# Mutating a minibinder against an actinomycete helix-turn-helix protein

The starting design was a 71-residue minibinder with two helices joined by a loop, modelled against a helix-turn-helix domain-containing protein from Actinomycetes. All structures and outcomes described here were computed, and none was measured in an experiment.

Target sequence: MDRMARVPSPIAALVGSRIVARRKELGISAAELSRRSGVSAANISFYENGRSLMNIGSLLRIASALEIDPSVLLDGVQLAVTEQQEYRG

Starting binder: PSEEEKAALIADAKQEAKDEEAKRTKEADEAVDAMGRSKEAKEELKRLLYGYIKLHVKLALKQNILEIRNA

In silico complex, binder last:
Amino acid sequence: MDRMARVPSPIAALVGSRIVARRKELGISAAELSRRSGVSAANISFYENGRSLMNIGSLLRIASALEIDPSVLLDGVQLAVTEQQEYRG
Amino acid sequence: PSEEEKAALIADAKQEAKDEEAKRTKEADEAVDAMGRSKEAKEELKRLLYGYIKLHVKLALKQNILEIRNA
């Protein structure tokens, strides 16, 4: 079992900040987001703080609970990684 | 670990990445298919999610290989 978050930090941080921003826009707590989405409060905390990359199911349930299209959470994700890892390979 | 052992670990990591990509792709397909949006909108969302999955798996594999090489 992975004891540490091993997700790319820029992607997780970007998506997490969008979750927090939208949740605050709606005026709901992390606990209420957990209840709406069915995603555990612990996982909500990890996702919001950029510590873990959401699986697809959680991403879609959280987007639905936040009343946004899932694409809103993922917009610009490729750009964030490109800025951090722009190598020719 | 020997160079032969590192090569075996890297081959295992590559196979694990392929398995993970397939698993996450199936999860995305099932989740999107359950949505109440049009077929065209589902395909568009699937394309976005496939890119997300591929990027995540690629970055995780790169990190895993680096750790193996530095072992």
């Amino acid at each position: 079992m992975d004891r540490m978050a091993r997700v790319p930090s820029p992607i997780a941080a970007l998506v997490g900040s969008r979750i927090v921003a939208r949740r605050k826009e709606l005026g709901i707590s992390a606990a209420e987001l957990s209840r709406r989405s069915g995603v555990s409060a612990a996982n909500i905390s990890f996702y919001e703080n950029g510590r873990s990359l959401m699986n697809i199911g959680s991403l879609l349930r959280i987007a639905s609970a936040l009343e946004i299209d899932p694409s809103v959470l993922l917009d610009g994700v490729q750009l964030a990684v490109t800025e951090q890892q722009e190598y020719r390979g | 670990p020997s160079e032969e052992e590192k090569a075996a670990l890297i081959a295992d990591a590559k196979q694990e990445a392929k398995d993970e990509e397939a698993k996450r792709t199936k999860e995305a397909d099932e989740a999107v298919d359950a949505m109440g949006r049009s077929k065209e909108a589902k395909e568009e969302l699937k394309r976005l999610l496939y890119g997300y999955i591929k990027l995540h798996v690629k970055l995780a594999l790169k990190q895993n290989i680096l750790e193996i090489r530095n072992a």

The binder's second helix made most of the contacts, laying Leu45, Leu48, Leu49, Tyr52, Ile53, Leu55, His56 and Leu59 across a largely hydrophobic target surface that included Ile11, Leu53, Ile56, Pro70, Leu74 and Val81. Binder Ala28, on the first helix, also met target Ile56, while the connecting loop reached target Leu60 and Asp69.

Each round mutated the template, meaning the best design so far, and was judged against it. All mutations were in the binder.

## Round 1: E27D

Glu27, on the first helix, had no lasting contact with the target. Shortening it to aspartate left predicted affinity essentially unchanged, and the starting design remained the template. Asp27 kept the negative charge and also stayed clear of the target.

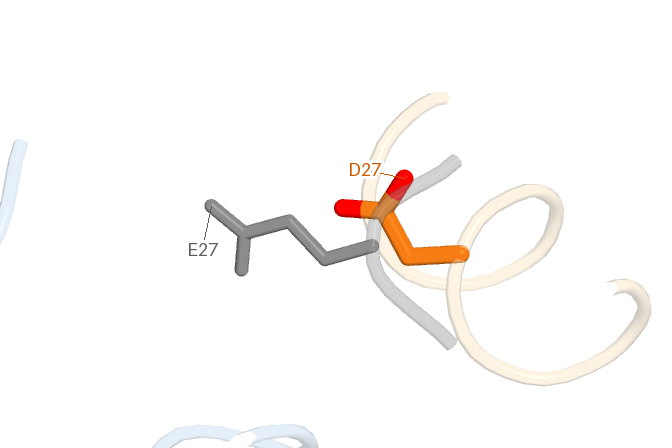
Close-up of E27D, with no target residue near enough to draw; close-ups show the old side chain in gray, the new one in orange and target residues in blue. The close-ups each come from a single predicted structure, whose polar contacts are dashed; a bond that most other predictions lack is treated as absent in the text.

## Round 2: R24L

Arg24, also on the first helix, only grazed target Asn55 and Ile56. With leucine in its place, predicted affinity was about the same, and the mutation was not kept. Leu24 merely brushed target Ile56, so one marginal contact seems to have replaced another.

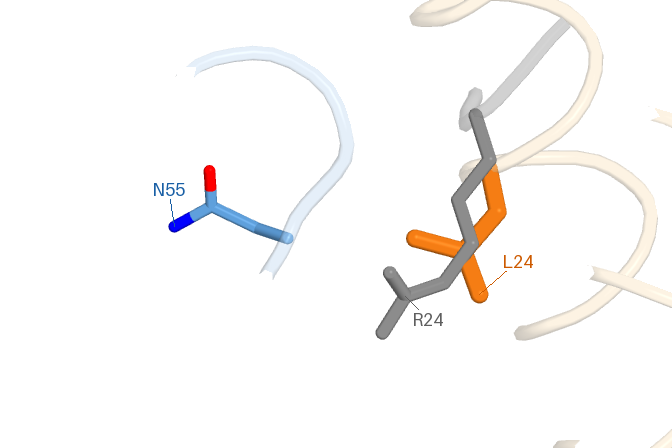
R24L beside target Asn55.

## Round 3: R37H

In the binder's loop, Arg37 formed a salt bridge with target Asp69. Changing it to histidine decreased predicted affinity, so arginine stayed. The variant could not be placed reliably on the target. Histidine is shorter and mostly uncharged at neutral pH, which probably made it a poor partner for the aspartate.

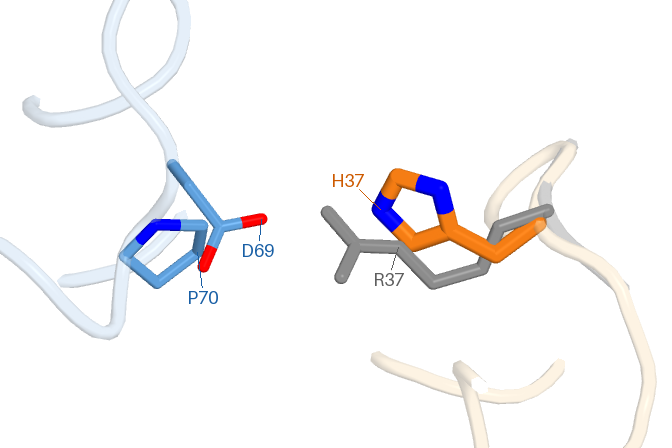
R37H, overlaid on the earlier design's pose, with target Asp69 and Pro70.

## Round 4: L49M+I53V

Leu49 and Ile53, a turn apart on the second helix, both rested against target Ile56. The double mutation made no appreciable difference to predicted affinity and was set aside. Met49 reached target Leu60 as well as Ile56, but the smaller Val53 only skimmed Ile56, and binder Tyr52 lost contact with it. Gains and losses may have cancelled.

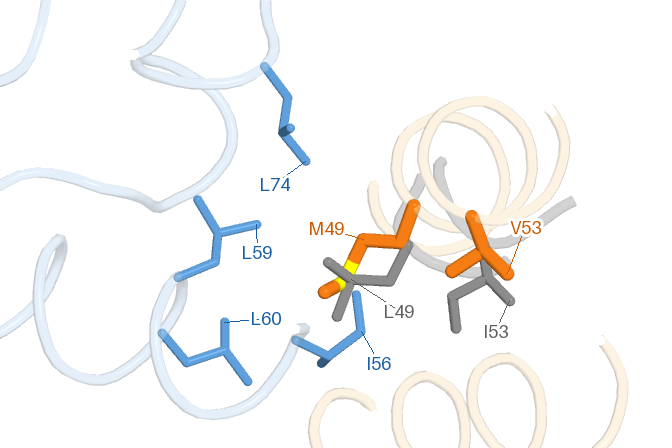
L49M+I53V among target Ile56, Leu59, Leu60 and Leu74.

## Round 5: T25N+L49F

Thr25, on the first helix, had no regular partner on the target, while Leu49 lay against target Ile56. Predicted affinity increased, and this design became the template.

The binder settled into a different position, with Phe49 contacting target Ile56, Leu60, Pro70 and Leu74, and binder Leu45 gaining target Ser71. Asn25 remained out of contact. The ring plausibly filled this hydrophobic patch more fully than leucine or methionine, although neither mutation was tested alone.

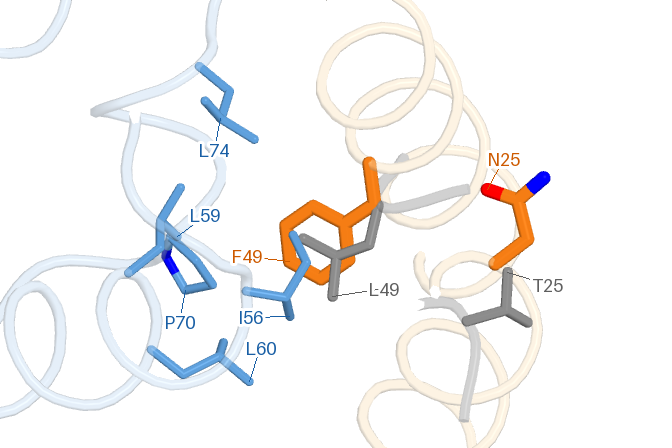
T25N+L49F, with target Ile56, Leu59, Leu60, Pro70 and Leu74.

## Round 6: Y52F

Tyr52, midway along the second helix, lay among target Leu53, Met54, Ile56, Leu59 and Leu74 and hydrogen-bonded to the Met54 backbone. Removing its hydroxyl lowered predicted affinity, and tyrosine was retained.

Phe52 still found hydrophobic partners in target Ile11, Leu53, Ile56 and Leu74, but the hydrogen bond was gone. That bond probably both anchored the ring and satisfied a polar backbone group in otherwise greasy surroundings.

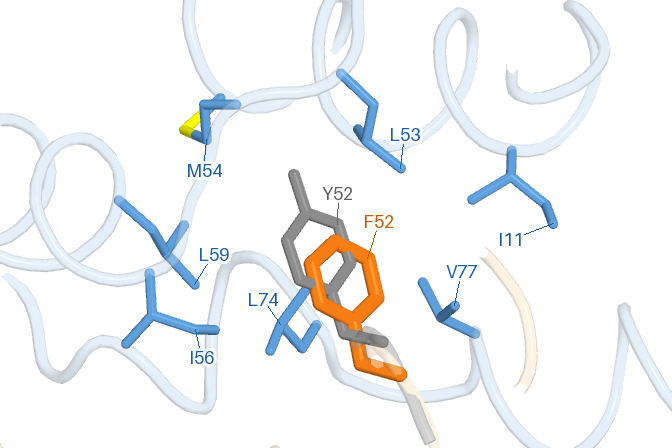
Y52F surrounded by target Ile11, Leu53, Met54, Ile56, Leu59, Leu74 and Val77.

## Round 7: L48E

Leu48, on the second helix, sat against target Ser71. The modelled interface deteriorated with glutamate there, and the template stood. Glu48 made only glancing contact with target Ser71 and Leu74, and the binder moved, separating its Phe49 from target Pro70. A carboxylate was likely unwelcome beside this hydrophobic surface, where it would shed water without gaining a charged partner.

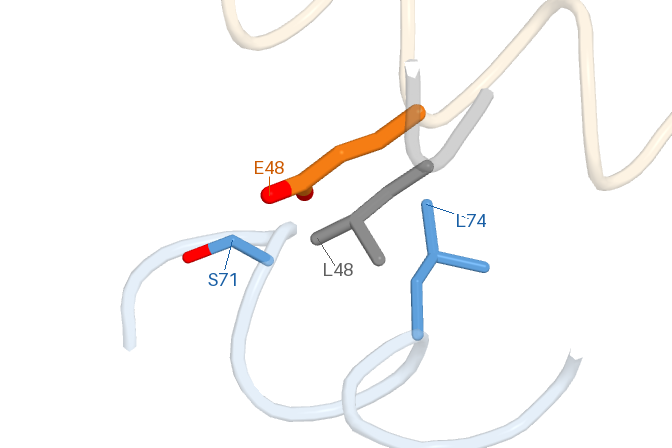
L48E next to target Ser71 and Leu74.

## Round 8: M35Q+K58Q

Met35, in the loop, lightly touched target Leu60 and Pro70, and Lys58, on the second helix, grazed target Gln85. Predicted affinity was lower with glutamine at both positions, so neither change was kept.

The binder shifted, Gln35 retained only a faint contact with target Leu60, and Gln58 had no persistent partner. Such small contact changes did not clearly explain the decrease or show which mutation caused it.

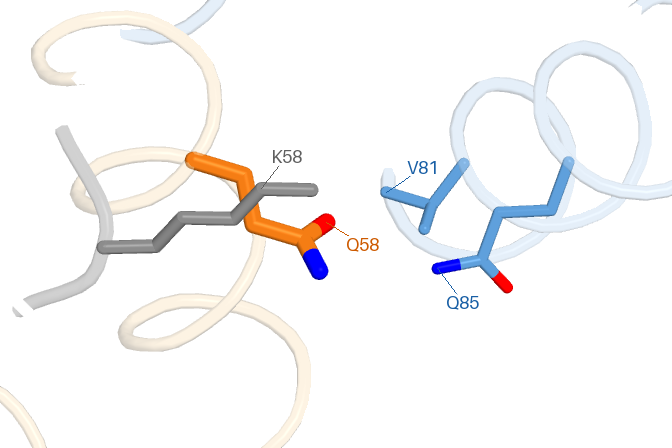
K58Q near target Val81 and Gln85.

## Round 9: L45T

Early in the second helix, Leu45 covered target Pro70 and Ser71. Threonine brought a large decrease in predicted affinity and was discarded. No dependable binding position emerged for the variant. Being shorter and more polar, threonine probably could not cover the proline ring as leucine had, and its branching near the backbone is also less suited to a helix.

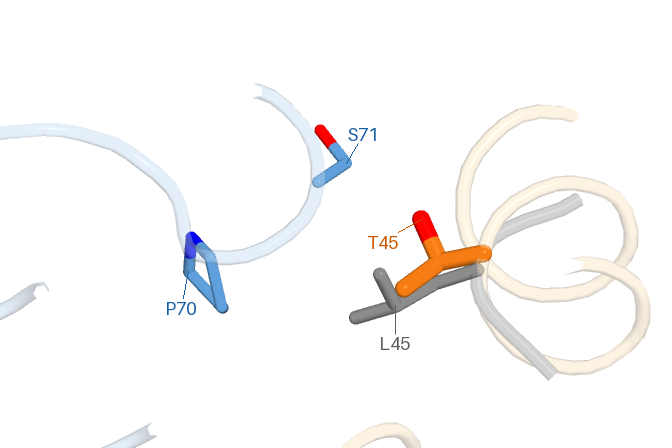
L45T with target Pro70 and Ser71.

## Round 10: E20F

Glu20, on the first helix, made no consistent contact with the target. With phenylalanine there, predicted affinity was higher, and E20F joined T25N+L49F in the template.

Phe20 nestled against target Met4, Ala5 and Leu53, and the binder repositioned. Its Arg24 now hydrogen-bonded to the target's Met54 backbone and lay along Asn55, while its Ala31 met target Ile56. Binder Phe49 gave up target Leu60 and Pro70. The ring appears to have given the first helix a hydrophobic foothold near the target's N-terminus that outweighed the losses.

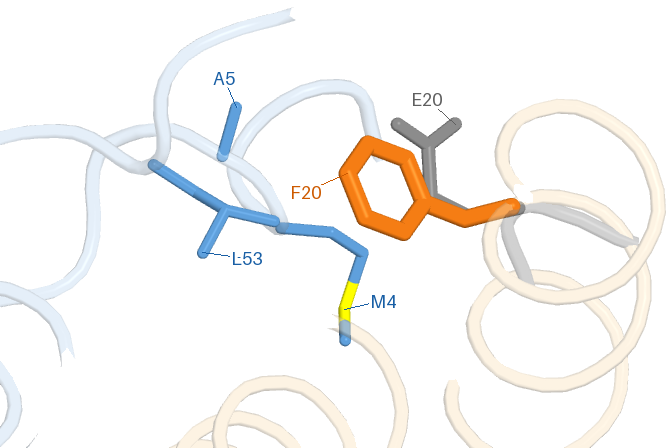
E20F with target Met4, Ala5 and Leu53, the old binder overlaid on the new pose.

## Round 11: L48F+A60K

On the second helix, Leu48 contacted target Ser71 and Leu74, and Ala60 contacted target Val7. Predicted affinity fell sharply, and the pair was dropped.

Phe48 kept the same partners, whereas Lys60 no longer held against target Val7, and binder Ala31 parted from target Ile56. A long, charged side chain may have fitted badly where alanine had sat, or the ring may have been too bulky at position 48. The round could not separate these possibilities.

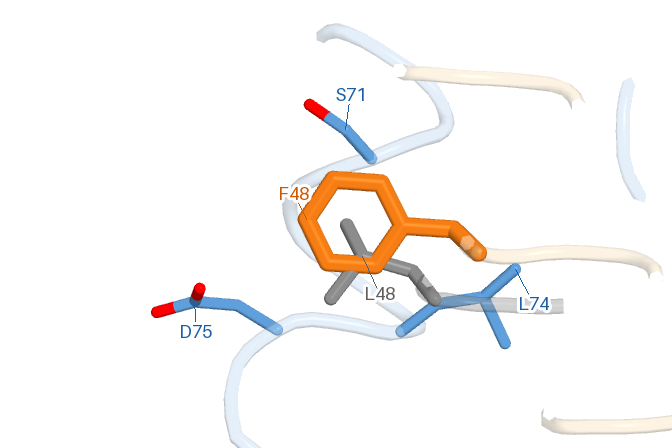
L48F alongside target Ser71, Leu74 and Asp75.

## Round 12: L45S

In the current template, Leu45 leaned on target Pro70. Predicted affinity was much lower with serine, so leucine stayed. Ser45 made no sustained target contact, and binder Met35 came away from target Leu60. Although binder Phe49 regained target Pro70, this evidently did not compensate. Together with L45T, the result suggested that position 45 needed a sizeable nonpolar side chain.

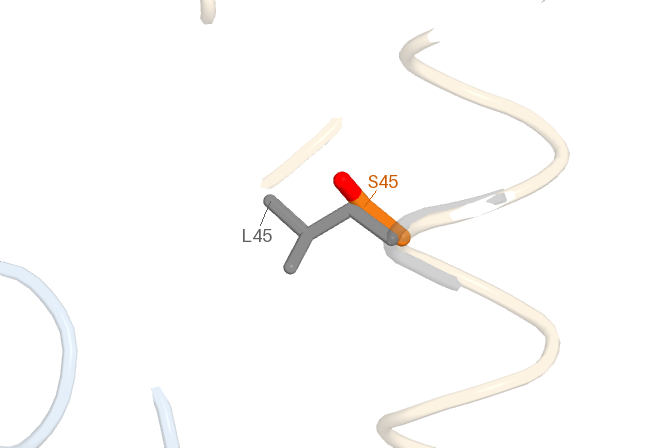
L45S, with the old binder overlaid on the new pose and no target residue close enough to draw.

## Round 13: E16D

Glu16, on the first helix, lay against target Met1 and Met4. Predicted affinity held roughly steady with aspartate, and the template was unchanged. The shorter Asp16 lost those contacts, which suggested that they had contributed little, perhaps because chain ends tend to be mobile.

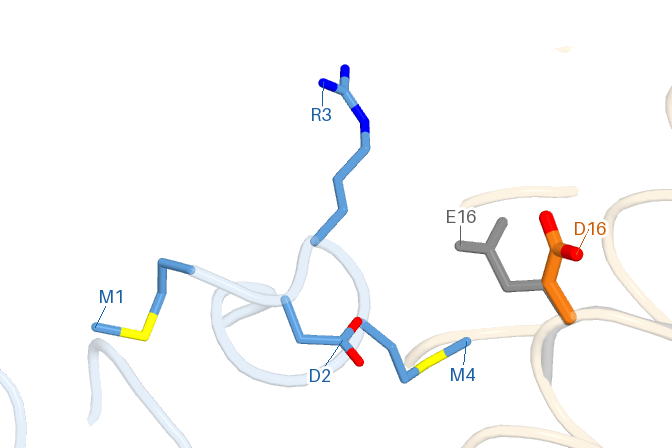
E16D near target Met1, Asp2, Arg3 and Met4.

## Round 14: R24I+E67A

Arg24 now hydrogen-bonded to the target's Met54 backbone and lay along Asn55, while Glu67, late in the second helix, had no stable target contact. The modelled interface deteriorated, and both original residues were kept.

Ile24 contacted target Ile56 but could not supply the hydrogen bond, and Ala67 stayed clear of the target. The lost bond was the likelier cause, though the paired mutation left that uncertain.

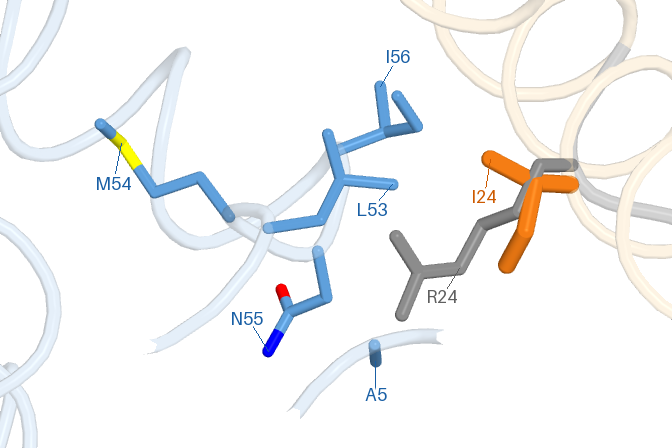
R24I with target Ala5, Leu53, Met54, Asn55 and Ile56.

## Round 15: R24S

This round changed Arg24 alone, again starting from its contacts with target Met54 and Asn55. Predicted affinity decreased, and serine was not adopted.

Ser24 only brushed target Ile56, apparently too short to reach the Met54 backbone. Binder Phe20 also lost target Ala5, and binder Ala31 lost target Ile56. Arginine had been replaceable in round 2, so its value probably arose only once E20F had brought it into hydrogen-bonding position.

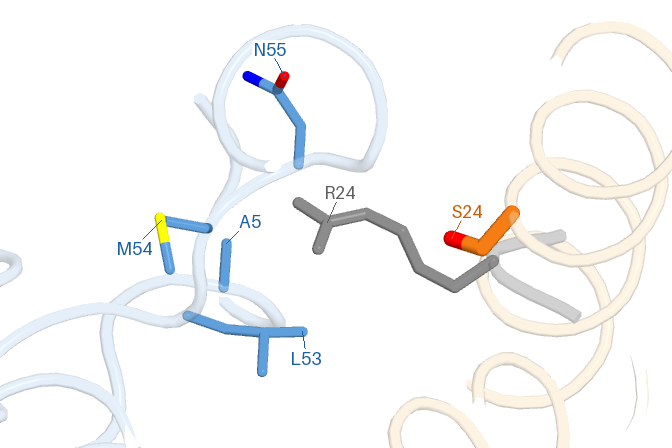
R24S with target Ala5, Leu53, Met54 and Asn55.

## Round 16: F20I

Phe20 sat against target Met4, Ala5 and Leu53. Isoleucine gave lower predicted affinity, so the ring was retained. Ile20 failed to keep hold of the target, and the contacts that binder Arg24 and Ala31 had gained in round 10 disappeared. Hydrophobicity alone was seemingly not enough, and the reach and broad face of phenylalanine probably mattered too.

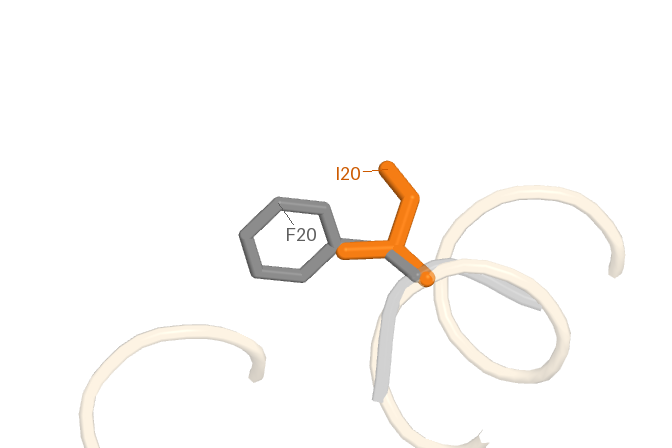
F20I, with the old binder overlaid on the new pose and no target residue within drawing range.

## Round 17: V57E

Val57, on the second helix, was in slight contact with target Met4. Glutamate caused a steep drop in predicted affinity and was not carried forward.

Glu57 formed a salt bridge with target Arg3, but the binder shifted and its Phe20 lost target Met4, Ala5 and Leu53. An exposed ion pair was probably poor compensation for that hydrophobic cluster.

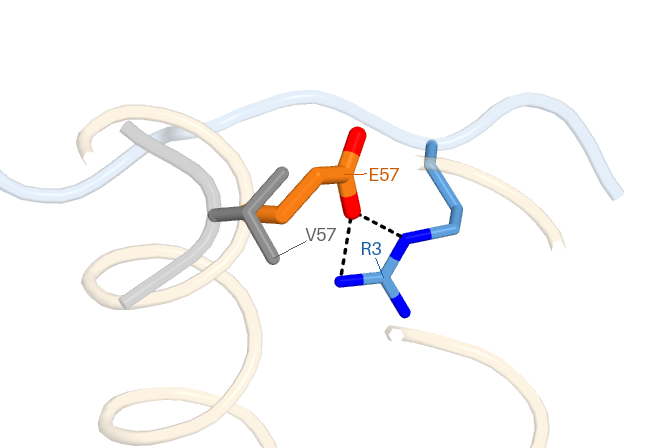
V57E with target Arg3, the old binder overlaid on the new pose.

## Round 18: L59Y

The binder's Leu59, on the second helix, rested on target Pro10. Replacing it with tyrosine greatly increased predicted affinity, and the variant became the template.

Tyr59 stretched across target Val7, Ser9 and Pro10. Aromatic rings stack well against proline, and the larger side chain likely covered this loop and the start of the following helix more completely than leucine had.

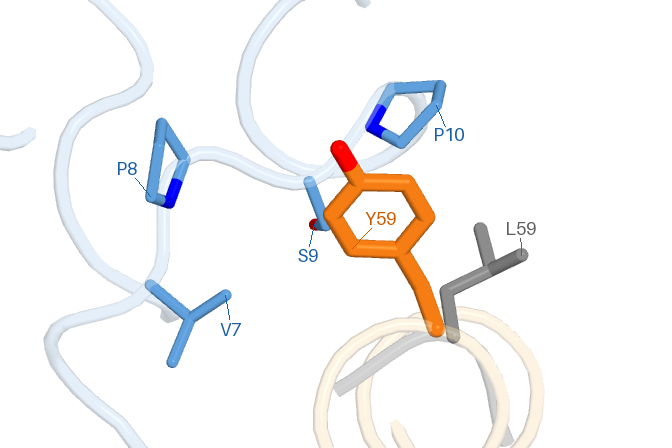
L59Y against target Val7, Pro8, Ser9 and Pro10.

## The final design

The best design overall carried E20F+T25N+L49F+L59Y. Its predicted affinity was far higher than that of the starting design, and its interface was modelled with confidence.

Final binder: PSEEEKAALIADAKQEAKDFEAKRNKEADEAVDAMGRSKEAKEELKRLFYGYIKLHVKYALKQNILEIRNA

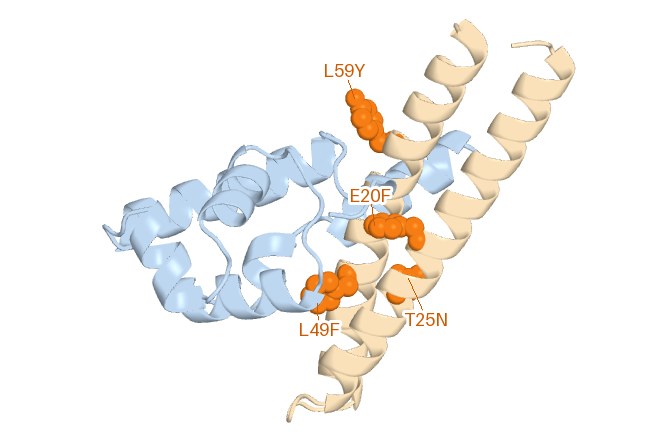
The whole final complex, with the target in pale blue, the binder in pale orange and side chains that differ from the start as orange spheres.

## What this target wants from a binder

The predictions favored aromatic side chains spread across the target's hydrophobic face. Binder Phe20 covered target Met4, Ala5 and Leu53, and binder Tyr59 covered target Val7, Ser9 and Pro10. Binder Phe49 met target Ile56, Leu59 and Leu74, though its benefit was seen only together with T25N. Leucine was preferred at binder position 45, against target Pro70 and Ser71, and was the best-supported choice at position 48.

They also favored well-placed polar anchors: binder Tyr52 and Arg24 hydrogen-bonding to the target's Met54 backbone, the latter once Phe20 was present, and binder Arg37 pairing with target Asp69. Binder His56 hydrogen-bonded to target Ser9 and the Met4 backbone in the final model but was never varied.

The predictions argued against small polar residues at binder position 45, glutamate at 48 or 57, isoleucine at 20, and removal of the anchors at 24, 37 or 52. The pairs L48F+A60K and M35Q+K58Q were also disfavored, while aspartate at 16 or 27 made little difference. A new contact was not worth having, in these models, when it came at the expense of the packing around Phe20.